Nanobody edits against an ASCH domain-containing protein

The starting design was a 125-residue nanobody that sat against its target, an ASCH domain-containing protein, through CDR2 and CDR3.

Target sequence: MKNLQLAVKSEYFDAIKSGEKTEEYRLVNDYWWERLVGRDFDRLIITKGYPKRDDESRRIECKYRGYEIKEITHPHFGSEPVEVFSIKVEL

Starting design: DVQLVESGGGLVNPGGSLRLSCAASGRTLGLHGMGWFRQAPGKEREFVVAILWNGATFDAVSLEGRFTISRDNAKNTVYLQINSLRPEDTAVYYCASDLIIRGNGGKLEIDVDYWGQGTLVTVSS

Predicted complex (target, then binder):
């Protein structure tokens, strides 16, 4: 069983937990390319920062459902459009 | 309207190289995913290689890195460099634009909005 683990900021974690946020973005670059393209995962684990393993309050787990490569404009990445891996987050 | 015009196909010897071109009109290539597909006689169209607007590239693993995509934004043109040509590379090669790429492990789905007319590459046996 292989897990993809993504650490996120508190506001994004809370939005995922509430169901308001259904995607998590990562830039298309060499690092994420090697971690995502052609890699099989069973589960997606979202953490609020980097909690200790037994801190369940800061951890969400769901089925890994893949990604779509898309262009977005998002304040986190600046004012210009960027291409991202949009990792599906469906609890 | 988007138009994609491929050129550069022809007859080549095994082990040779060929560069295909795809000129676009009605579209600024640097803002969209572009790619190359091919269709051999009696086979379905298959993915070859793609380049994203930010310059990242990826190719079909089965092609062993013999196919390289590049882009010249000033000429609004993408290129396909084909090296170490083999008879099984004989196919009609299609330029494609506005790719939508979805992946999950080894599964890759690529939707295409615009196709070129194709250019024939024949590798002698």
């Amino acid at each position: 069983m292989k897990n993809l683990q993504l650490a996120v900021k508190s506001e994004y974690f809370d939005a995922i937990k509430s169901g308001e946020k259904t995607e998590e973005y990562r830039l298309v670059n060499d690092y994420w390319w090697e971690r995502l393209v052609g890699r099989d995962f069973d589960r997606l684990i979202i953490t609020k920062g980097y909690p200790k393993r037994d801190d369940e309050s800061r951890r969400i787990e769901c089925k890994y459902r893949g990604y779509e490569i898309k262009e977005i404009t998002h304040p986190h990445f600046g004012s210009e459009p960027v291409e991202v891996f949009s990792i599906k987050v469906e609890l | 309207d988007v138009q994609l015009v491929e050129s550069g196909g022809g007859l080549v010897n095994p082990g040779g190289s060929l560069r295909l071109s795809c000129a676009a009109s009605g579209r600024t290539l640097g803002l969209h995913g572009m790619g190359w597909f091919r269709q051999a006689p009696g086979k379905e169209r298959e993915f070859v290689v793609a380049i994203l607007w930010n310059g990242a590239t990826f190719d079909a693993v089965s092609l062993e890195g013999r196919f390289t995509i590049s882009r010249d934004n000033a000429k609004n043109t993408v290129y396909l460099q084909i090296n170490s040509l083999r008879p099984e590379d004989t196919a009609v090669y299609y330029c494609a634009s506005d790719l939508i790429i979805r992946g999950n492990g080894g599964k890759l789905e690529i939707d295409v909005d615009y196709w070129g007319q194709g250019t024939l590459v024949t590798v002698s046996s």

Residues are numbered sequentially along each chain, not by an antibody scheme. CDR3 made backbone hydrogen bonds with the target's strand residues Tyr67 and Ile69 and loop residues Gly38 and Arg39. CDR2 reached from the target's helix residue Trp33 to its Glu83. All structures and outcomes here were computed, and none was confirmed by experiment.

The first candidate carried Gly105→Leu, replacing a CDR3 glycine whose backbone bonded to target Gly38 and Arg39. It was predicted to engage the target far less tightly than the starting design. No reliable pose emerged, perhaps because this close backbone approach left no room for leucine.

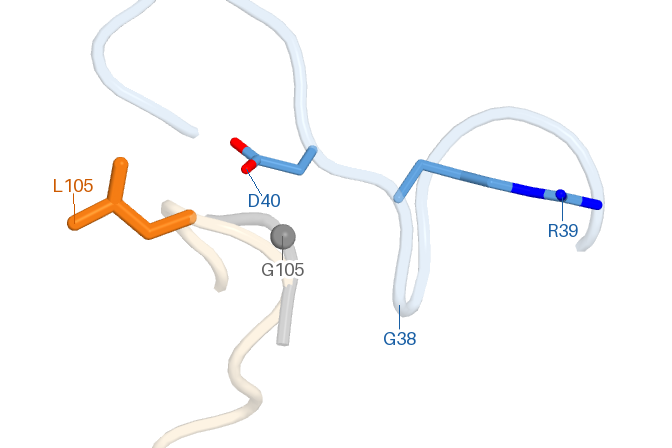
Gly105→Leu, with the old residue in gray, the new side chain in orange and target Gly38, Arg39 and Asp40 in blue. In every panel, a dashed line is a polar contact in that particular model; the description keeps to bonds found in a majority of the models.

Thr57→Asn changed a CDR2 residue that only grazed target Trp33. Its predicted affinity came out about even with the current lead, still the starting design. Asparagine stayed just as peripheral, which probably explained the tie.

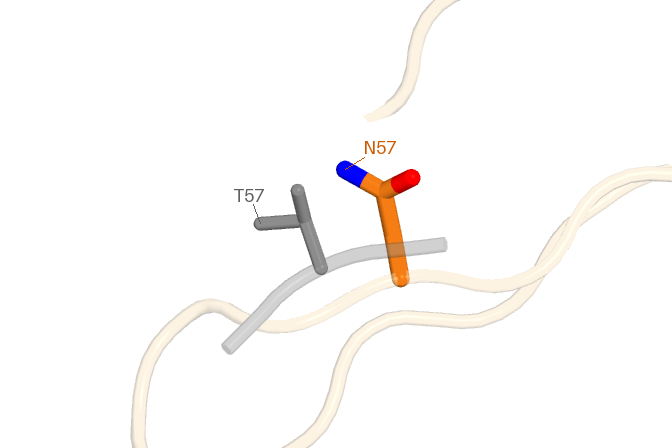
Thr57→Asn, with no target residue near enough to draw.

Thr57→Pro replaced the same threonine at the fringe of target Trp33. The edit made a roughly equivalent binder in the prediction. Proline also hardly reached the tryptophan, while target Glu83 gained contact with binder Asn54 and lost a hydrogen bond from binder Trp53.

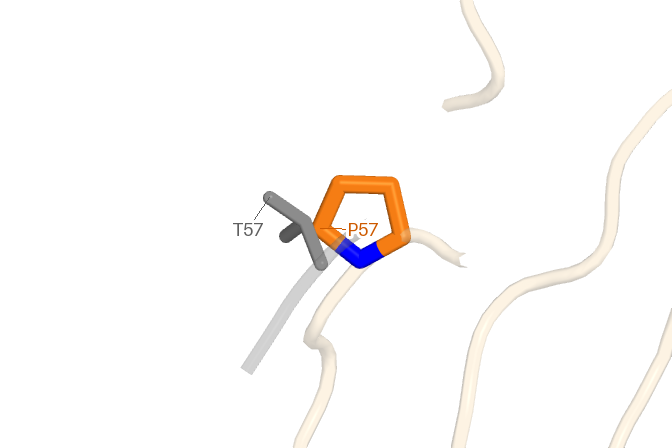
Thr57→Pro, with no target residue within drawing range.

Trp53→Thr and Gly103→Ile came together. The tryptophan had covered target Pro81, Val82 and Glu83, hydrogen bonding to the last, and the glycine had bonded to the backbone of target Tyr67. This candidate was predicted to bind less tightly than the current lead. Its placement was uncertain, and neither edit could be blamed alone.

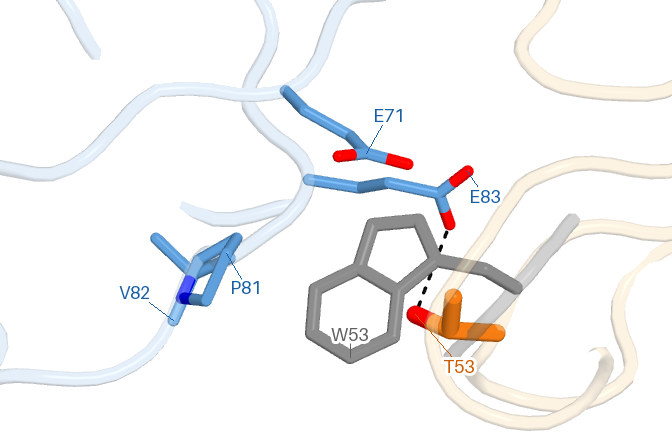
Trp53→Thr beside target Glu71, Pro81, Val82 and Glu83.

Asn54→Arg and Arg102→Leu replaced an asparagine bonded to the backbone of target Val28 and an arginine salt-bridged to target Glu68. Computed affinity fell behind the current lead. There was no dependable pose; losing the charge pair was a plausible cost, but it was not tested separately.

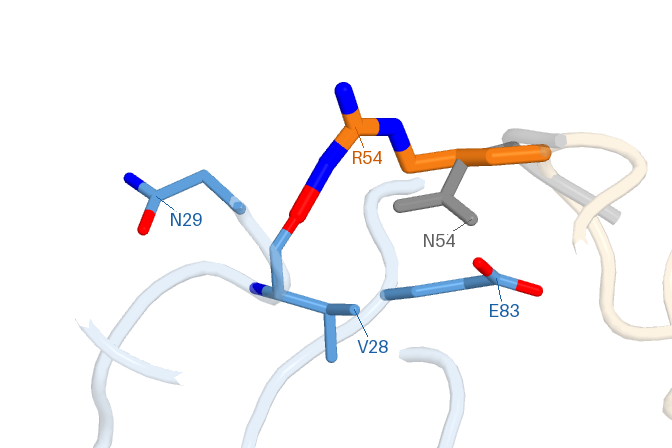
Asn54→Arg near target Val28, Asn29 and Glu83.

Leu52→Phe and Ile101→Arg altered two residues resting on target Ile69, the isoleucine also pairing with its backbone. Together they made a poorer predicted binder, with no settled pose. Added bulk or charge may have disturbed this hydrophobic contact.

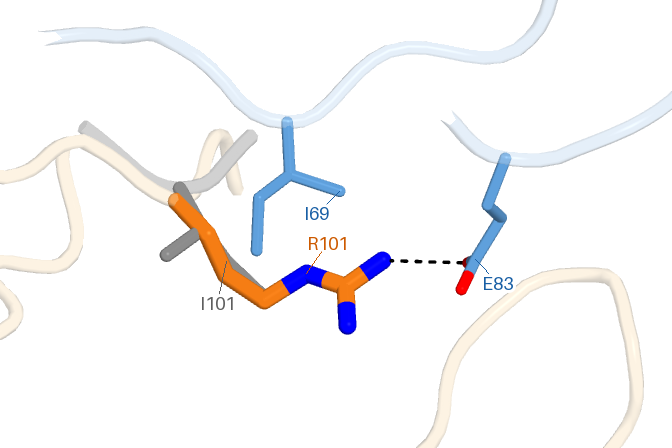
Ile101→Arg near target Ile69 and Glu83.

Ile101→Glu changed only the isoleucine paired with target Ile69. The binder was expected to engage far less tightly than the current lead. It could not be placed reliably. A carboxylate probably suited this nonpolar spot poorly, especially on a face already bearing several glutamates.

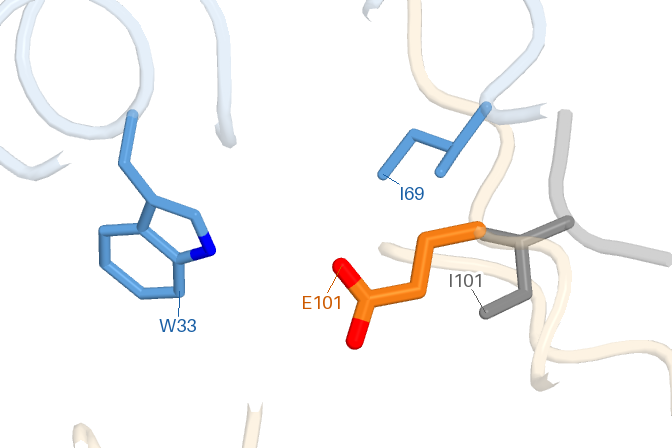
Ile101→Glu with target Trp33 and Ile69.

Ala56→Tyr enlarged a CDR2 residue that had just brushed target Trp33. Predicted affinity came out ahead, and this candidate became the current lead. The tyrosine lay against target Val28, Asn29, Asp30 and Trp33 and hydrogen bonded to Asp30, so the gain likely came from covering surface that alanine could not reach. Other contacts shifted too: binder Trp53 traded a hydrogen bond to target Glu83 for one to Glu71, binder Asn54 gained a backbone bond to Glu83, and CDR3 lost contacts with target Tyr64 and Gly38.

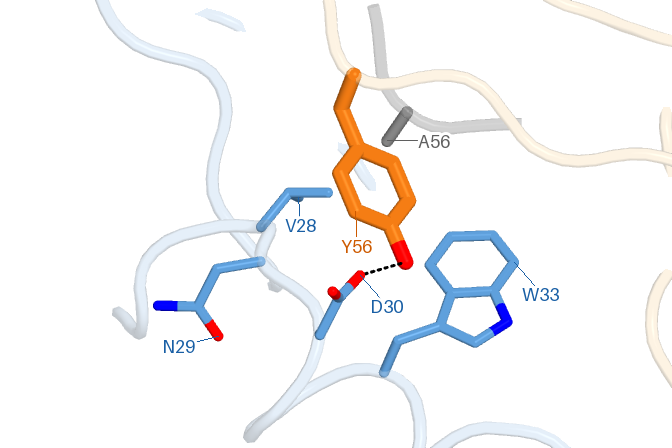
Ala56→Tyr with target Val28, Asn29, Asp30 and Trp33.

Asn104→Tyr changed a CDR3 residue lying on target Gly66. Relative to the current lead, it made a better predicted binder and was carried forward. The ring spanned target Tyr64, Arg65 and Gly66. Broader packing on this loop apparently outweighed the loss of a backbone hydrogen bond from binder Gly106 to target Asp40.

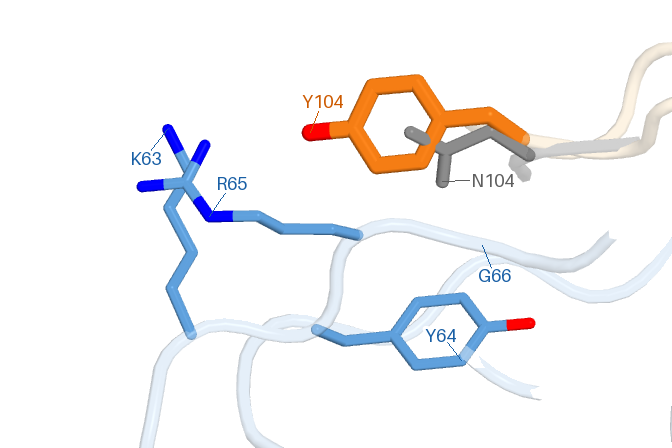
Asn104→Tyr with target Lys63, Tyr64, Arg65 and Gly66.

Leu52→Tyr replaced a leucine that by then rested on target Glu83. The candidate was predicted to hold the target far less tightly than the current lead. Tyrosine touched both target Ile69 and Glu83, but binder Trp53 lost its packing on target Glu71, and binder Asn54 came away from Glu83. The larger ring seemed to displace its neighbours.

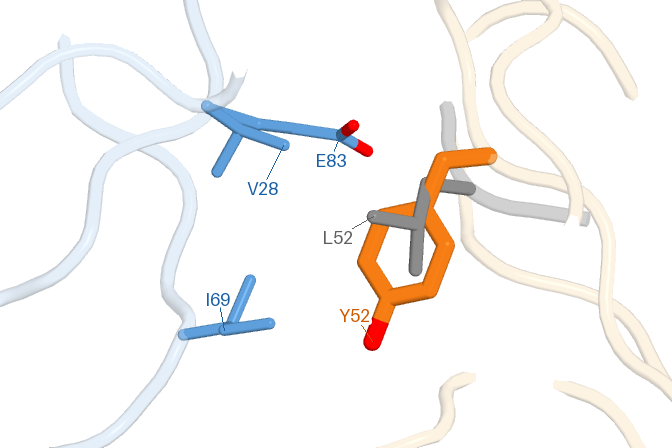
Leu52→Tyr among target Val28, Ile69 and Glu83.

His32→Tyr and Trp53→Lys were tried together. The CDR1 histidine had skimmed target Glu68, Ile69 and Lys70, while the tryptophan lay on target Glu71 and Pro81 with a backbone bond to Glu83. Modelled affinity came out ahead, and both edits joined the current lead. Lysine kept the backbone bond, packed against both Glu71 and Glu83, and formed a salt bridge with Glu71; the tyrosine made no lasting target contact. Matching a positive charge to this acidic patch was a likely reason, though neither edit was isolated.

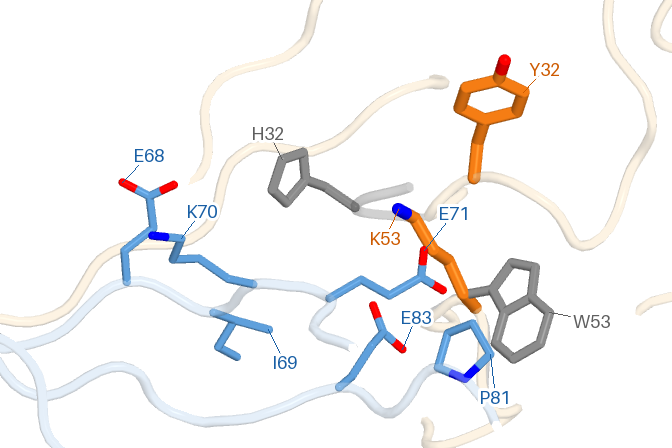
Trp53→Lys and His32→Tyr with target Glu68, Ile69, Lys70, Glu71, Pro81 and Glu83.

Gly103→Val added a side chain where the backbone paired with target Tyr67. It made a poorer predicted binder than the current lead. Valine kept the bond and touched Tyr67, and CDR2 picked up contacts. However, binder Lys53, Tyr104 and Gly106 lost contacts with target Glu71, Tyr64 and Arg39, respectively, suggesting that the binder had shifted to accommodate it.

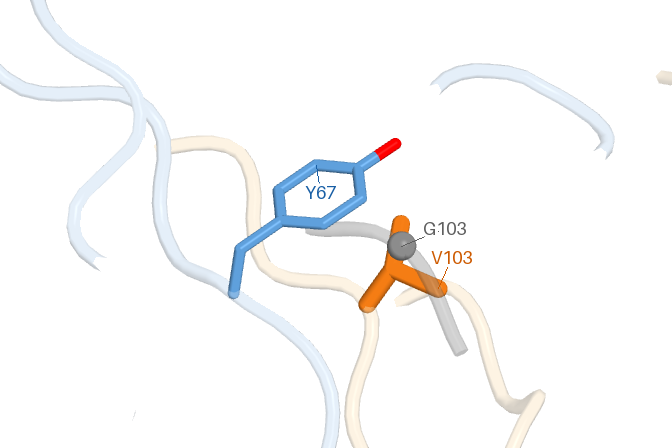
Gly103→Val beside target Tyr67.

Tyr56→Trp exchanged the ring that covered target Val28, Asn29, Asp30 and Trp33 and bonded to Asp30. This binder was predicted to engage about as tightly as the current lead, which stayed in place. Tryptophan covered the same residues without the hydrogen bond, and binder Lys53 and Asn54 lost backbone bonds to target Glu83. Aromatic coverage may have mattered more than the hydroxyl.

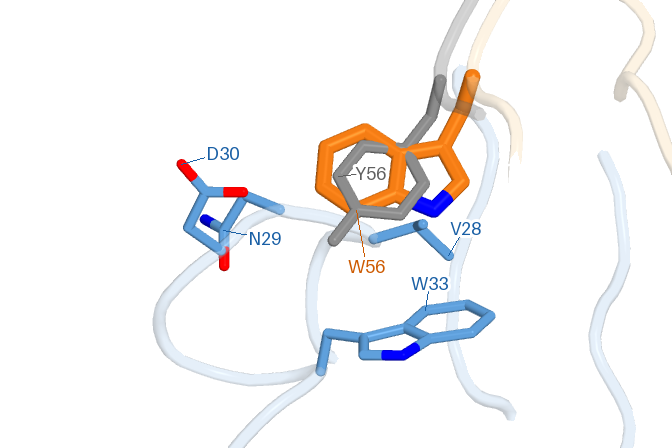
Tyr56→Trp with target Val28, Asn29, Asp30 and Trp33.

Ile100→Leu altered a CDR3 residue in faint contact with target Glu68. Computed affinity came out about level, and the edit was not kept. Leucine sat more fully against the glutamate, but a nonpolar contact with a charged residue presumably added little.

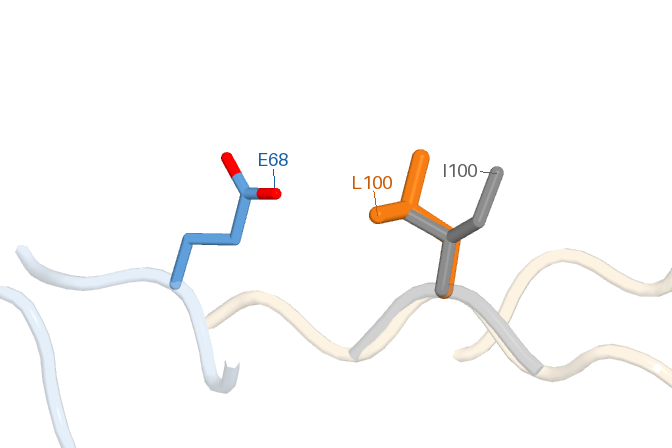
Ile100→Leu beside target Glu68.

Tyr56→Phe and Phe58→Val changed two rings touching target Trp33, the tyrosine also bonding to target Asp30. The pair made a poorer predicted binder than the current lead. Both positions kept their packing partners and binder Ile100 settled on target Glu68, but the Asp30 bond disappeared. That loss, the smaller side chain against Trp33, or both could have been responsible.

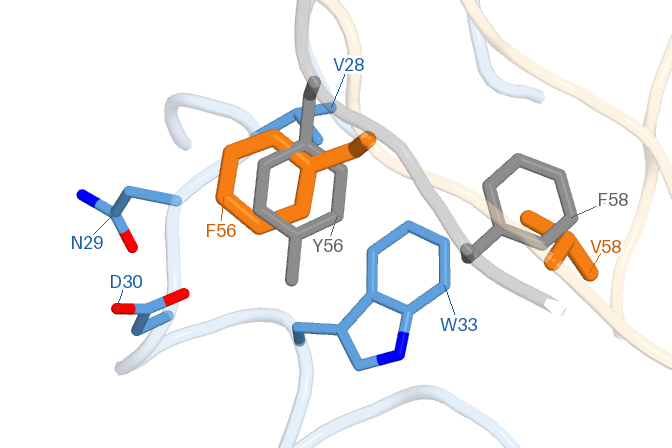
Tyr56→Phe and Phe58→Val with target Val28, Asn29, Asp30 and Trp33.

Gly106→Asp replaced a CDR3 glycine bonded backbone to backbone with target Arg39. The candidate was expected to bind less tightly than the current lead. Aspartate only skirted target Gly38, Arg39 and Asp40, and binder Tyr104 lifted off target Tyr64 and Gly66. A side chain here probably kept the two backbones apart.

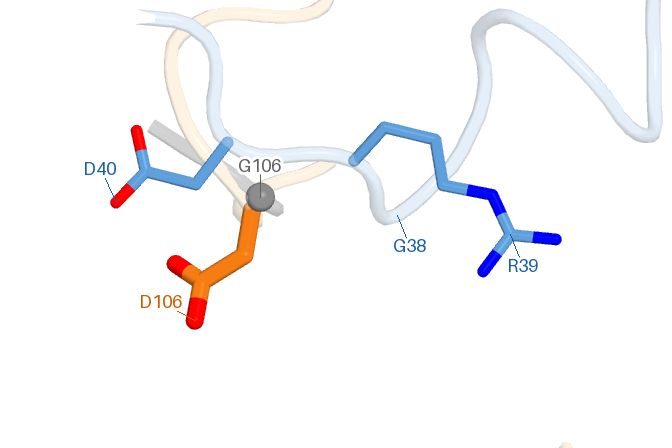
Gly106→Asp near target Gly38, Arg39 and Asp40.

Ile101→Val and Gly103→Thr changed the residues paired with target Ile69 and Tyr67, respectively. Predicted affinity came out far behind the current lead. With no trustworthy pose, disrupted strand pairing was only a guess, and each edit's share was unknown.

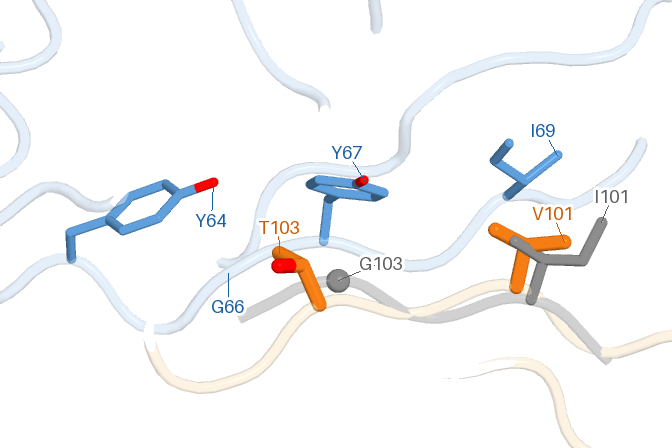
Ile101→Val and Gly103→Thr with target Tyr64, Gly66, Tyr67 and Ile69.

Gly103→Ser put a small polar side chain at the backbone link to target Tyr67. It made a much poorer predicted binder than the current lead. Serine kept the link and touched Tyr67, but binder Tyr104 lost its packing on target Tyr64, Arg65 and Gly66. Since serine fared worse than the larger valine, the loop may have needed glycine's backbone freedom more than its small size.

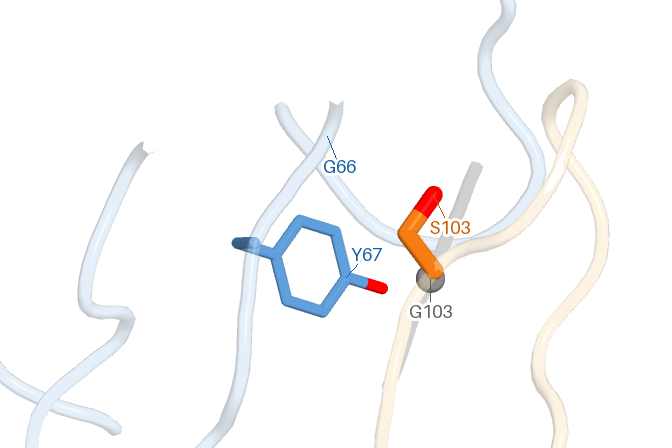
Gly103→Ser beside target Gly66 and Tyr67.

Gly106→Thr replaced the glycine bonded to target Arg39. The binder was predicted to engage less tightly than the current lead. Threonine leaned on target Asp40 without that bond, and binder Tyr104 again left target Tyr64 and Gly66. The resemblance to the aspartate candidate pointed to loop shape more than charge.

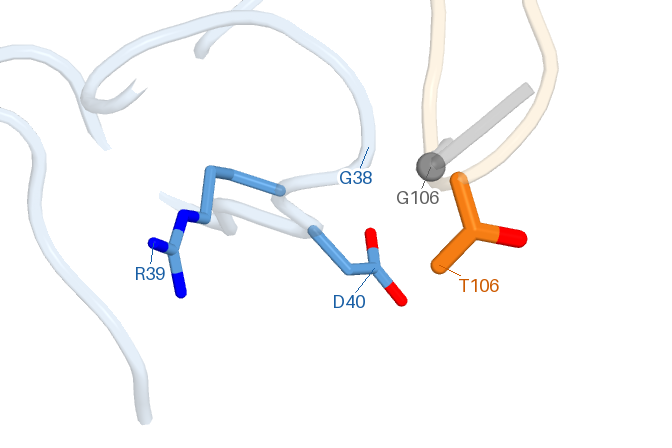
Gly106→Thr near target Gly38, Arg39 and Asp40.

The best design overall carried His32→Tyr, Trp53→Lys, Ala56→Tyr and Asn104→Tyr. It was predicted to bind far better than the start, with a confidently modelled interface.

Final design: DVQLVESGGGLVNPGGSLRLSCAASGRTLGLYGMGWFRQAPGKEREFVVAILKNGYTFDAVSLEGRFTISRDNAKNTVYLQINSLRPEDTAVYYCASDLIIRGYGGKLEIDVDYWGQGTLVTVSS

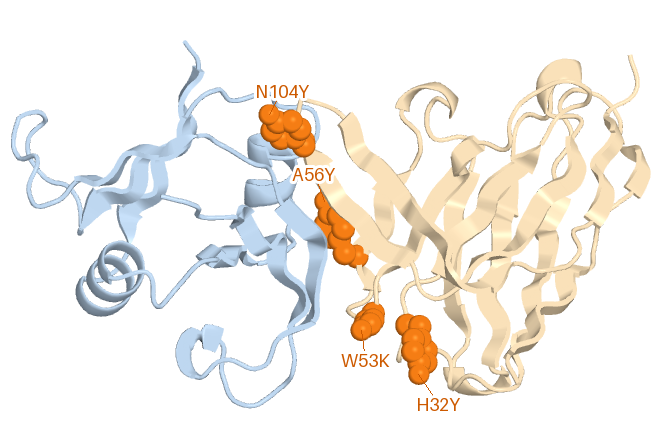
The final complex, with the target in pale blue, the binder in pale orange and side chains that differ from the start as orange spheres.

Taken together, the predictions favored a CDR3 paired with the target's strand, with hydrophobic Ile101 on target Ile69, positive Arg102 at target Glu68 and aromatic Tyr104 across target Tyr64 to Gly66. In CDR2 they favored tyrosine or tryptophan at position 56, over target Val28 to Asp30 and Trp33. Lys53 facing target Glu71 and Phe58 on target Trp33 also appeared suitable, although they, like Arg102, were tested only in paired edits. Binder positions 57 and 100 tolerated the replacements tried without benefit. The predictions argued against a bulky ring at binder position 52, a charge at 101, and replacing the glycines at 103, 105 and 106, where even a new local contact could cost the packing nearby.